The target is an orphan protein from Shewanella.

Target sequence: MSMPKKLSVLCRVEPGCLGPDGREHIEAFCNLAQQAMKHFAVDLVTWTLVPRYDKTLPEMEYSIDNKWLSRSQVSIYFNTLGQDLDTFEEVFNDKLTAFINLYLARKS

Starting minibinder sequence: DEALRRFMNTKEYHALQYRFFKLLRIILPIVRRRARRNGVPNVRRVLRIVRRIVKRIFRREARRIARALQ

A model of the two together, with the target as the first chain:
Amino acid sequence: MSMPKKLSVLCRVEPGCLGPDGREHIEAFCNLAQQAMKHFAVDLVTWTLVPRYDKTLPEMEYSIDNKWLSRSQVSIYFNTLGQDLDTFEEVFNDKLTAFINLYLARKS
Amino acid sequence: DEALRRFMNTKEYHALQYRFFKLLRIILPIVRRRARRNGVPNVRRVLRIVRRIVKRIFRREARRIARALQ
């Protein structure tokens, strides 16, 4: 193996974050947000943003080579790269919140 | 829990969820500022805990509403 693979991040976005009619907008939002996020931490992660229709599934899942990682394993992986998982997730949540606000300001 | 599953697909559920997202937008910055001011060693862990607590409260309220609608 010449290069380590990037960490894949799957984020399931709650339709309710877009309001009572969020189910009608969540797919369009996820497509736009995914495009906006593609440059964020591009050297570390590959992003996939999808609606959270199945409430039994977690909001965030991490994988390498299609093998899902526990939160402990992800944290260890980030630490080997000099990164902190809690910091990474907070920055991501701040960006996602900003995209949500922008989307809500422009939809209609 | 069939009542909850039916409720989770409604506009009313998503409206409740939206109110809790708005609540988090208000309180998380306050908690962040207080934790930093008080020298808390892992501010981001505190924020994660607060999110978990608020989500727990949301789930409890959603179950209560679902039962009332049933």

All structures and effects on binding described here are a prediction model's guesses, presumably reasonable ones, and none has been measured.

The first design carries Gln17Arg, in the binder's second helix. Gln17 lies against target Glu14 and Gly16, hydrogen-bonding to the glutamate and to the glycine backbone. The mutation is predicted to be strongly deleterious, and the binder no longer has a reliable placement on the target. Arginine might seem a natural partner for glutamate, but it is longer than glutamine and cannot accept a hydrogen bond through its side chain, so it probably fits this site poorly.

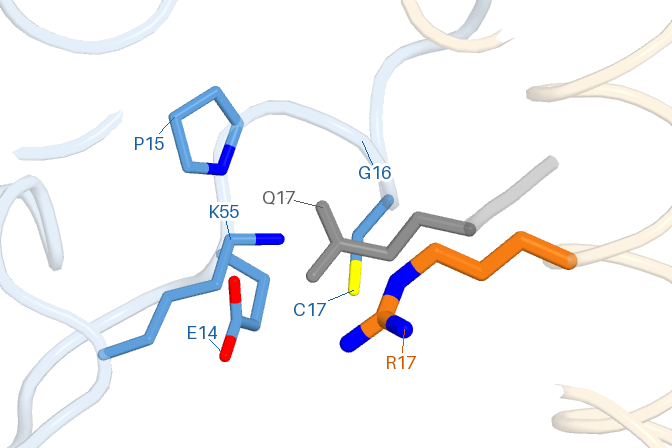
Gln17Arg is shown near target Glu14 and Gly16, with the old side chain in gray, the new one in orange and target residues in blue. These views use one predicted model apiece and draw its polar contacts as dashes; a bond that most other predictions lack is treated as absent in the text.

Asn42Met alters the loop before the binder's third helix, where the asparagine only grazes target Asp86. This design comes out far behind the start in the prediction, with no well-defined complex. So slight a contact does not explain the loss, although asparagine may help shape the loop.

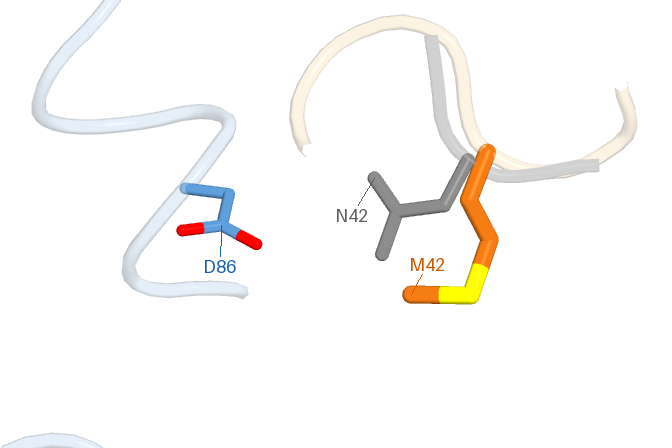
Asn42Met is overlaid on the earlier design's pose, beside target Asp86.

Tyr18Thr/Phe21Glu replaces two aromatic residues of the second helix. Tyr18 rests on target Cys17 and Gly19, and Phe21 on target Glu14, Gly16 and Cys17. The pair is predicted to be highly deleterious, leaving the binding mode uncertain. Smaller, polar side chains probably cover this patch poorly, and the new glutamate may repel target Glu14, but the two effects cannot be separated.

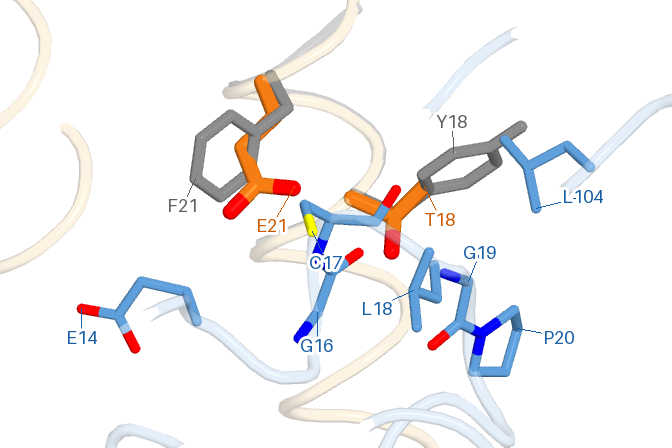
Tyr18Thr/Phe21Glu is placed on the earlier design's pose, with target Glu14, Gly16, Cys17 and Gly19.

Tyr18Met changes only the tyrosine that covers target Cys17 and Gly19. In the prediction it falls far behind the start, and no dependable pose emerges. Hydrophobic character alone seems insufficient here: a flat ring may lie against the exposed backbone around a glycine better than a flexible chain does.

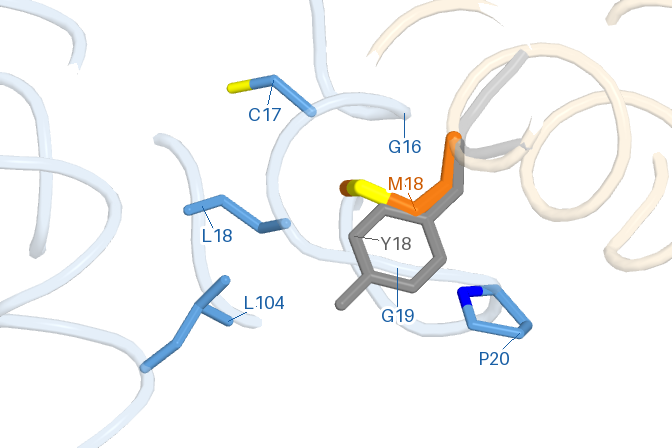
Tyr18Met is superimposed on the earlier design's pose, near target Cys17 and Gly19.

Gln17Arg/Arg51Gln combines a mutation at the glutamine bonded to target Glu14 and Gly16 with one in the third helix, where Arg51 leans on target Asn93. The combination is predicted to be strongly deleterious and gives no trustworthy complex. Gln17Arg behaves this way alone, so Arg51Gln evidently offers no rescue, and its own effect is unknown.

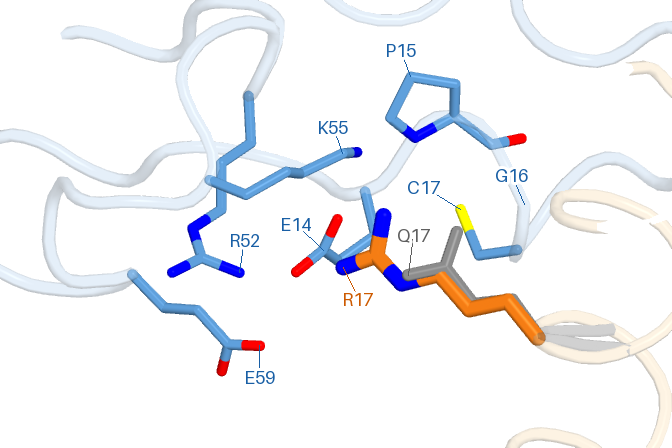
Gln17Arg is shown on the earlier design's pose, with target Glu14, Pro15, Gly16 and Cys17.

Met8Gln/Asn9Glu lies in the binder's first helix, where Met8 touches target Lys55 and Asn9 scarcely reaches target Arg23. The design comes out far ahead in the prediction and becomes the running best. Gln8 keeps the contact with the lysine, while Glu9 forms a salt bridge with the arginine. That bridge is a plausible source of the gain, though a polar glutamine may also suit the lysine better than methionine does. Both mutations are carried forward.

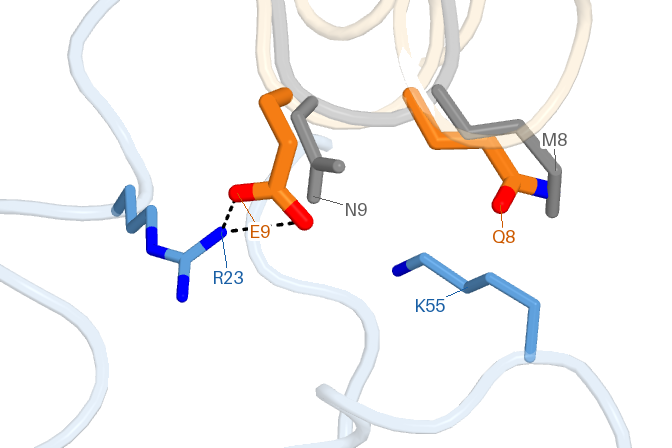
Met8Gln/Asn9Glu is shown with target Arg23 and Lys55.

On this background, Gln17Met replaces the amide that hydrogen-bonds to target Glu14 and the Gly16 backbone. It is predicted to be severely deleterious, and the binder's position becomes uncertain. Methionine is close to glutamine in size but lacks its polar groups, which suggests that filling the space is not enough.

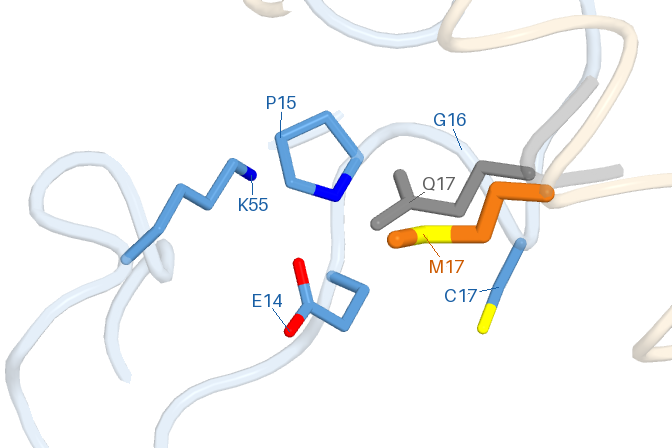
Gln17Met appears beside target Glu14, Pro15 and Gly16.

Phe21Leu removes a ring that, in the running best, sits against target Cys17 and Ile100. The mutation is predicted to be neutral and is not kept. Leu21 retains only the contact with Cys17. Elsewhere, binder Lys11, Tyr18 and Arg44 gain interactions with target Pro20, Gly16 and Glu90, respectively, while binder Arg25 loses its hydrogen bond to target Asn101 and binder Arg51 its salt bridge to target Glu90. A smaller hydrophobic residue appears tolerable, perhaps because these shifts offset one another.

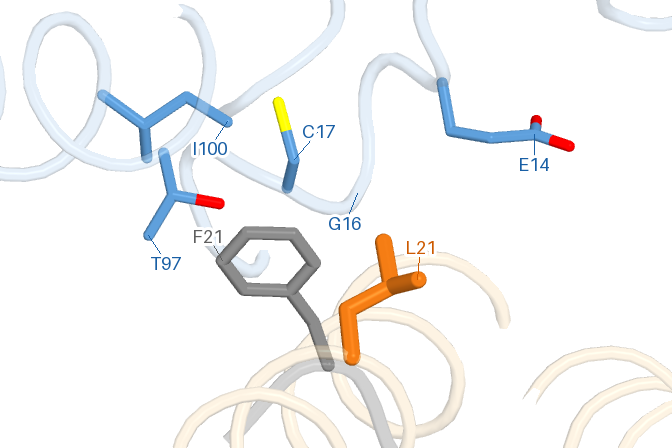
Phe21Leu is shown among target Cys17, Thr97 and Ile100.

Gln17Ser shortens the side chain that reaches target Glu14 and Gly16. The design comes out far behind the running best in the prediction. Ser17 merely brushes Gly16, and the hydrogen bonds are gone. Taken with arginine and methionine, serine suggests that this position needs both the length of glutamine and its amide.

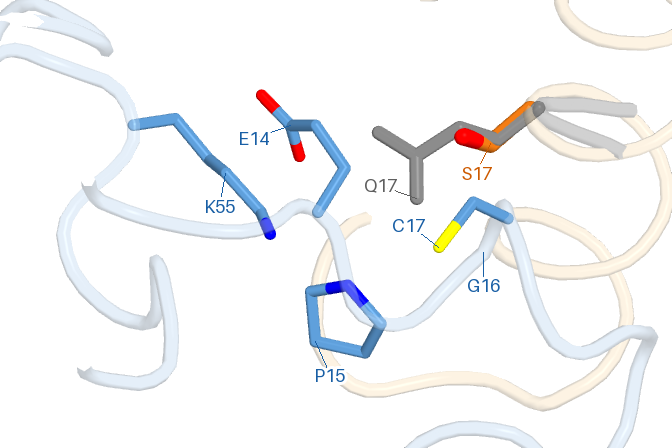
Gln17Ser is drawn with target Glu14, Gly16 and Cys17.

Lys11His/Lys55Glu changes two binder lysines. Lys11, in the second helix, forms a salt bridge with target Asp21, and Lys55, in the third, forms one with target Glu59. Together the mutations are predicted to be strongly deleterious, with no settled binding mode. Histidine is mostly uncharged and the new glutamate would face another acid, so lost charge pairing at either site or both is a likely cause.

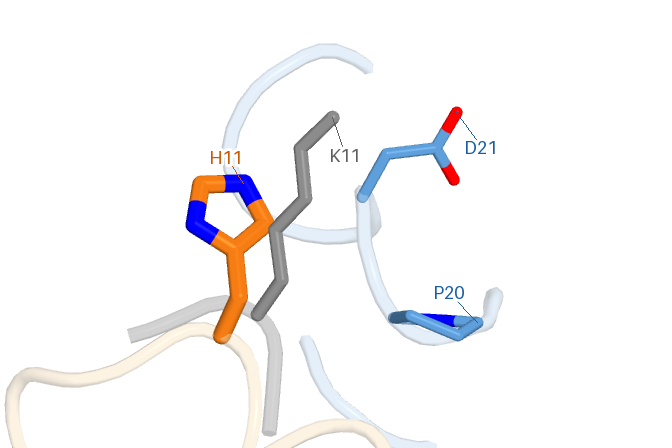
Lys11His is shown next to target Pro20 and Asp21.

Arg25Gln sits farther along the second helix, where the arginine hydrogen-bonds to target Asn101. It is predicted to be highly beneficial and joins the running best. Gln25 preserves the hydrogen bond and also lies against target Thr97. Binder Phe21 now touches that threonine too, binder Tyr18 makes a backbone-to-backbone hydrogen bond with target Gly16, and binder Lys55 settles against target Glu59. The shorter, neutral side chain may let the helix seat more closely while still satisfying its polar partner.

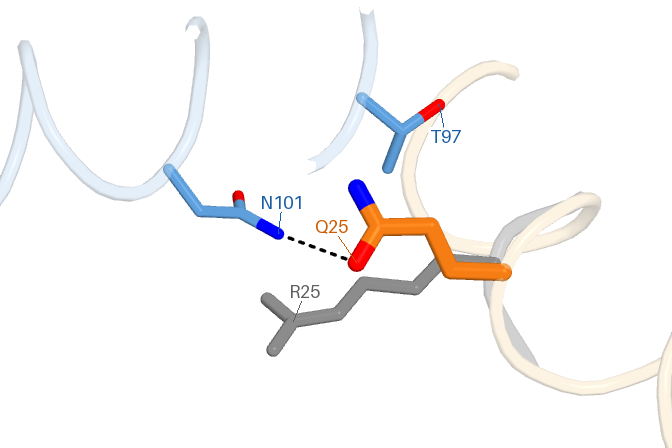
Arg25Gln is shown with target Thr97 and Asn101.

Tyr13Gln/His14Leu alters neighbors early in the second helix. Tyr13 contacts target Lys55, and His14 nestles against target Pro15, Gly16 and Pro20. The prediction puts this design far behind, without a credible docking arrangement. Rings often pack well against proline and the aliphatic part of lysine, so either replacement could be responsible.

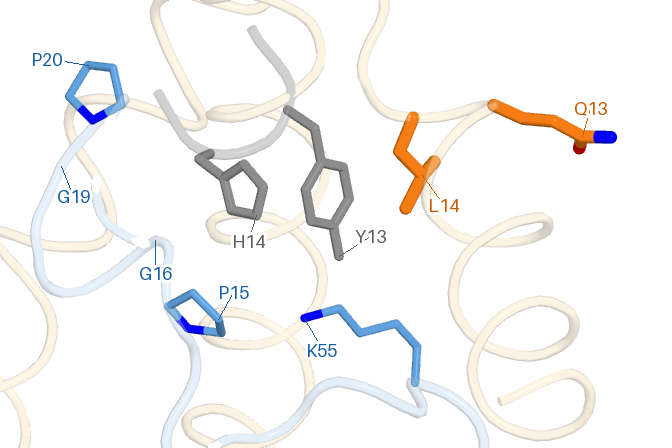
Tyr13Gln/His14Leu is overlaid on the earlier design's pose, with target Pro15, Gly16, Pro20 and Lys55.

In Lys11Ile/Lys55Ser, the first binder lysine touches target Pro20 and pairs with target Asp21, while the second pairs with target Glu59. The design is predicted to be strongly deleterious, and its pose is unresolved. Neither new residue is negative, which suggests that removing the lysines is costly even without added repulsion. Which one matters more remains open.

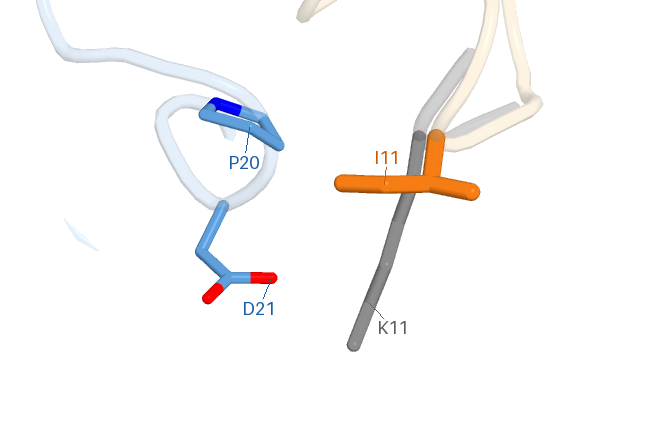
Lys11Ile is placed on the earlier design's pose, beside target Pro20 and Asp21.

Arg48Tyr replaces a third-helix arginine that forms a salt bridge with target Asp86 but also lies against the like-charged target Arg71. It comes out about level in the prediction, so Arg48 stays. Tyr48 keeps the contact with Arg71, while binder Arg45 takes up both the bridge to Asp86 and the closeness to Arg71. The same attraction and repulsion seem simply to pass to another arginine.

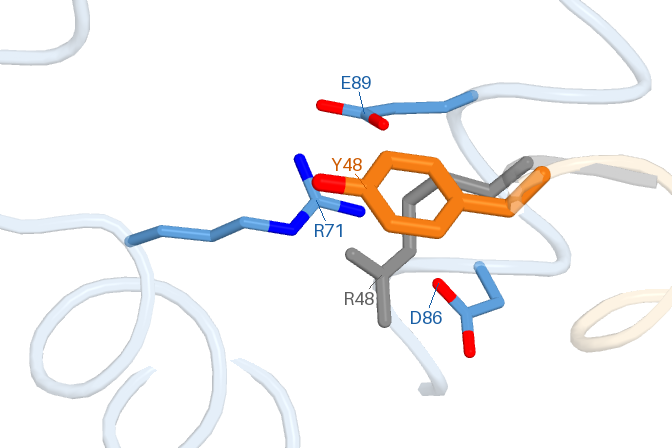
Arg48Tyr appears with target Arg71, Asp86 and Glu89.

Gln8Trp/Lys11Leu puts hydrophobic residues where Gln8 meets target Lys55 and where Lys11 meets target Pro20 and Asp21. This pair comes out far behind in the prediction, and the binder cannot be placed with confidence. Leucine cannot form the salt bridge, and tryptophan may be too bulky. Every design lacking Lys11 fares badly, but each carries a second mutation, so the evidence for that lysine is indirect.

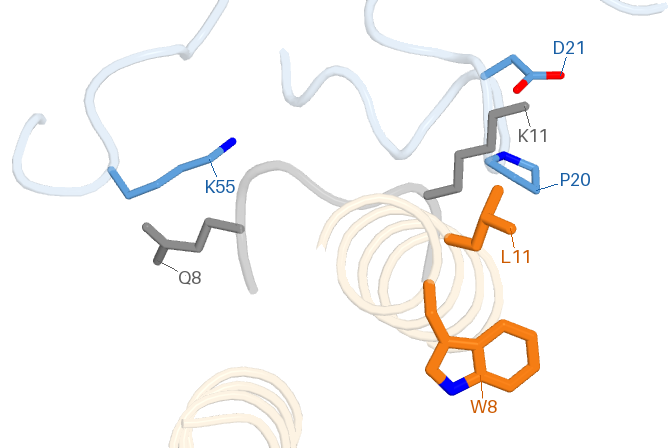
Gln8Trp/Lys11Leu is superimposed on the earlier design's pose, near target Pro20, Asp21 and Lys55.

Glu9Gln takes the charge off the first-helix residue that forms a salt bridge with target Arg23. The change is predicted to be neutral, and Glu9 is retained. Gln9 hydrogen-bonds to the arginine through both side chain and backbone, and binder Tyr18 gains a contact with target Leu104. A negative charge thus seems dispensable here. The earlier gain from Met8Gln/Asn9Glu may owe more to longer reach at position 9, or to the mutation at position 8.

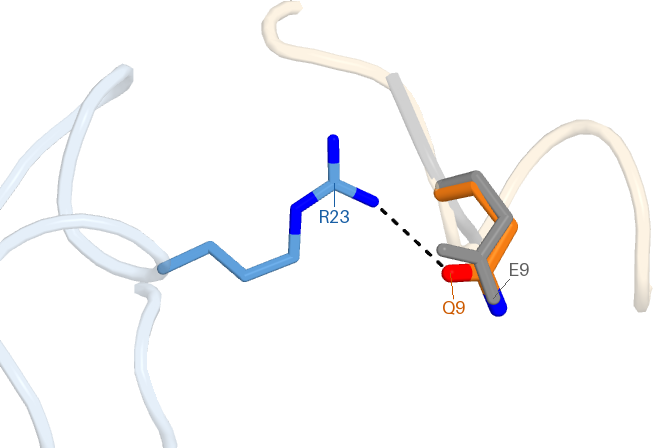
Glu9Gln is shown beside target Arg23.

Arg44Pro lies near the beginning of the third helix, where the arginine rests against target Asp86, Thr87 and Glu90. The design comes out ahead in the prediction and becomes the running best. Pro44 touches the same residues, and binder Arg45 gains a salt bridge with Asp86. Proline usually disrupts the middle of a helix but is well accommodated in its first turn, where it may stiffen the backbone and help position the neighboring arginine.

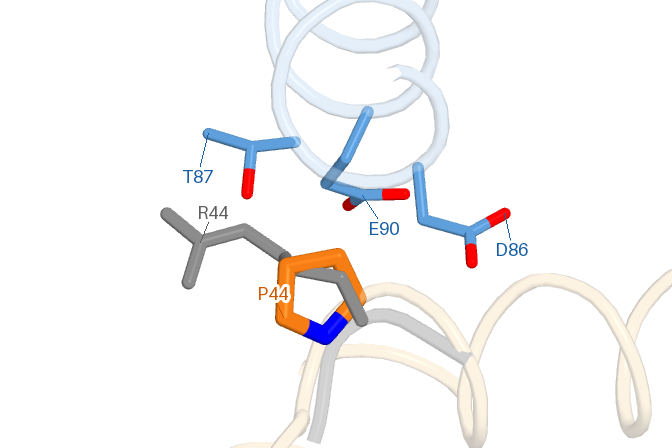
Arg44Pro is drawn with target Asp86, Thr87 and Glu90.

Gln8Glu/Tyr13Asp introduces acids at two binder positions that both touch target Lys55. The pair is predicted to be strongly deleterious and yields no reliable complex. Despite the apparent charge match, a short aspartate may be unable to replace the tyrosine's packing, and neighboring acids may repel each other. Neither mutation is tested alone.

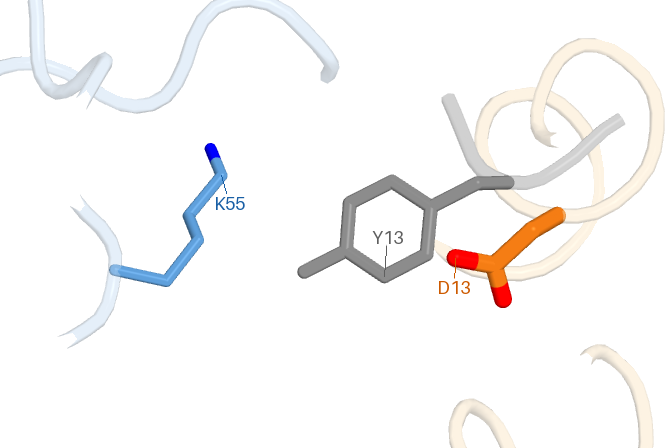
Tyr13Asp is shown on the earlier design's pose, next to target Lys55.

The best design overall carries Met8Gln/Asn9Glu/Arg25Gln/Arg44Pro. It comes out far ahead of the start in the prediction, with a confidently modelled interface.

Final sequence: DEALRRFQETKEYHALQYRFFKLLQIILPIVRRRARRNGVPNVPRVLRIVRRIVKRIFRREARRIARALQ

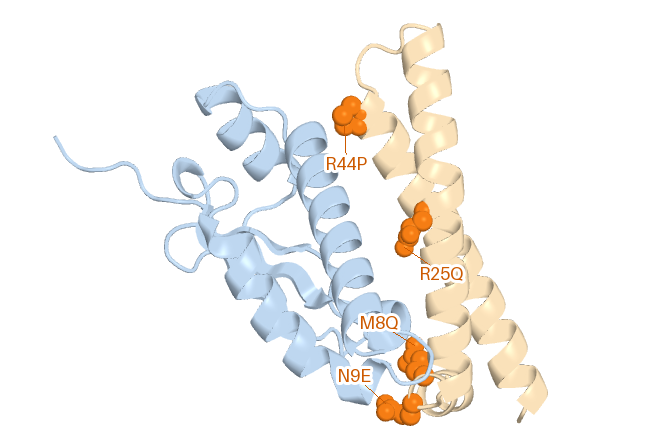
The whole final complex is shown with the target in pale blue, the binder in pale orange and the side chains that differ from the start as orange spheres.

The predictions favor a binder whose second helix fits closely over the target stretch from Glu14 to Pro20. The clearest requirements are glutamine at binder position 17, for its hydrogen bonds to target Glu14 and Gly16, and tyrosine at 18, over target Cys17 and Gly19. Binder position 21 accepts either phenylalanine or leucine, while position 25 does much better with glutamine than arginine against target Thr97 and Asn101. The binder's Tyr13 and His14 rings appear worth keeping, though they are only changed in double mutants.

Around this center, the predictions favor polar complementarity: glutamate or glutamine at binder position 9 facing target Arg23, accompanied by glutamine at 8, and probably lysines at 11 and 55 facing target Asp21 and Glu59. In the third helix, proline is preferred to arginine at 44, with nearby arginines serving target Asp86 and Glu90, and position 48 also tolerates tyrosine. They argue against replacing binder Gln17 or Tyr18, putting methionine in place of the loop residue Asn42, removing both lysines, or trading a packed ring for an acid merely because a positive charge lies nearby.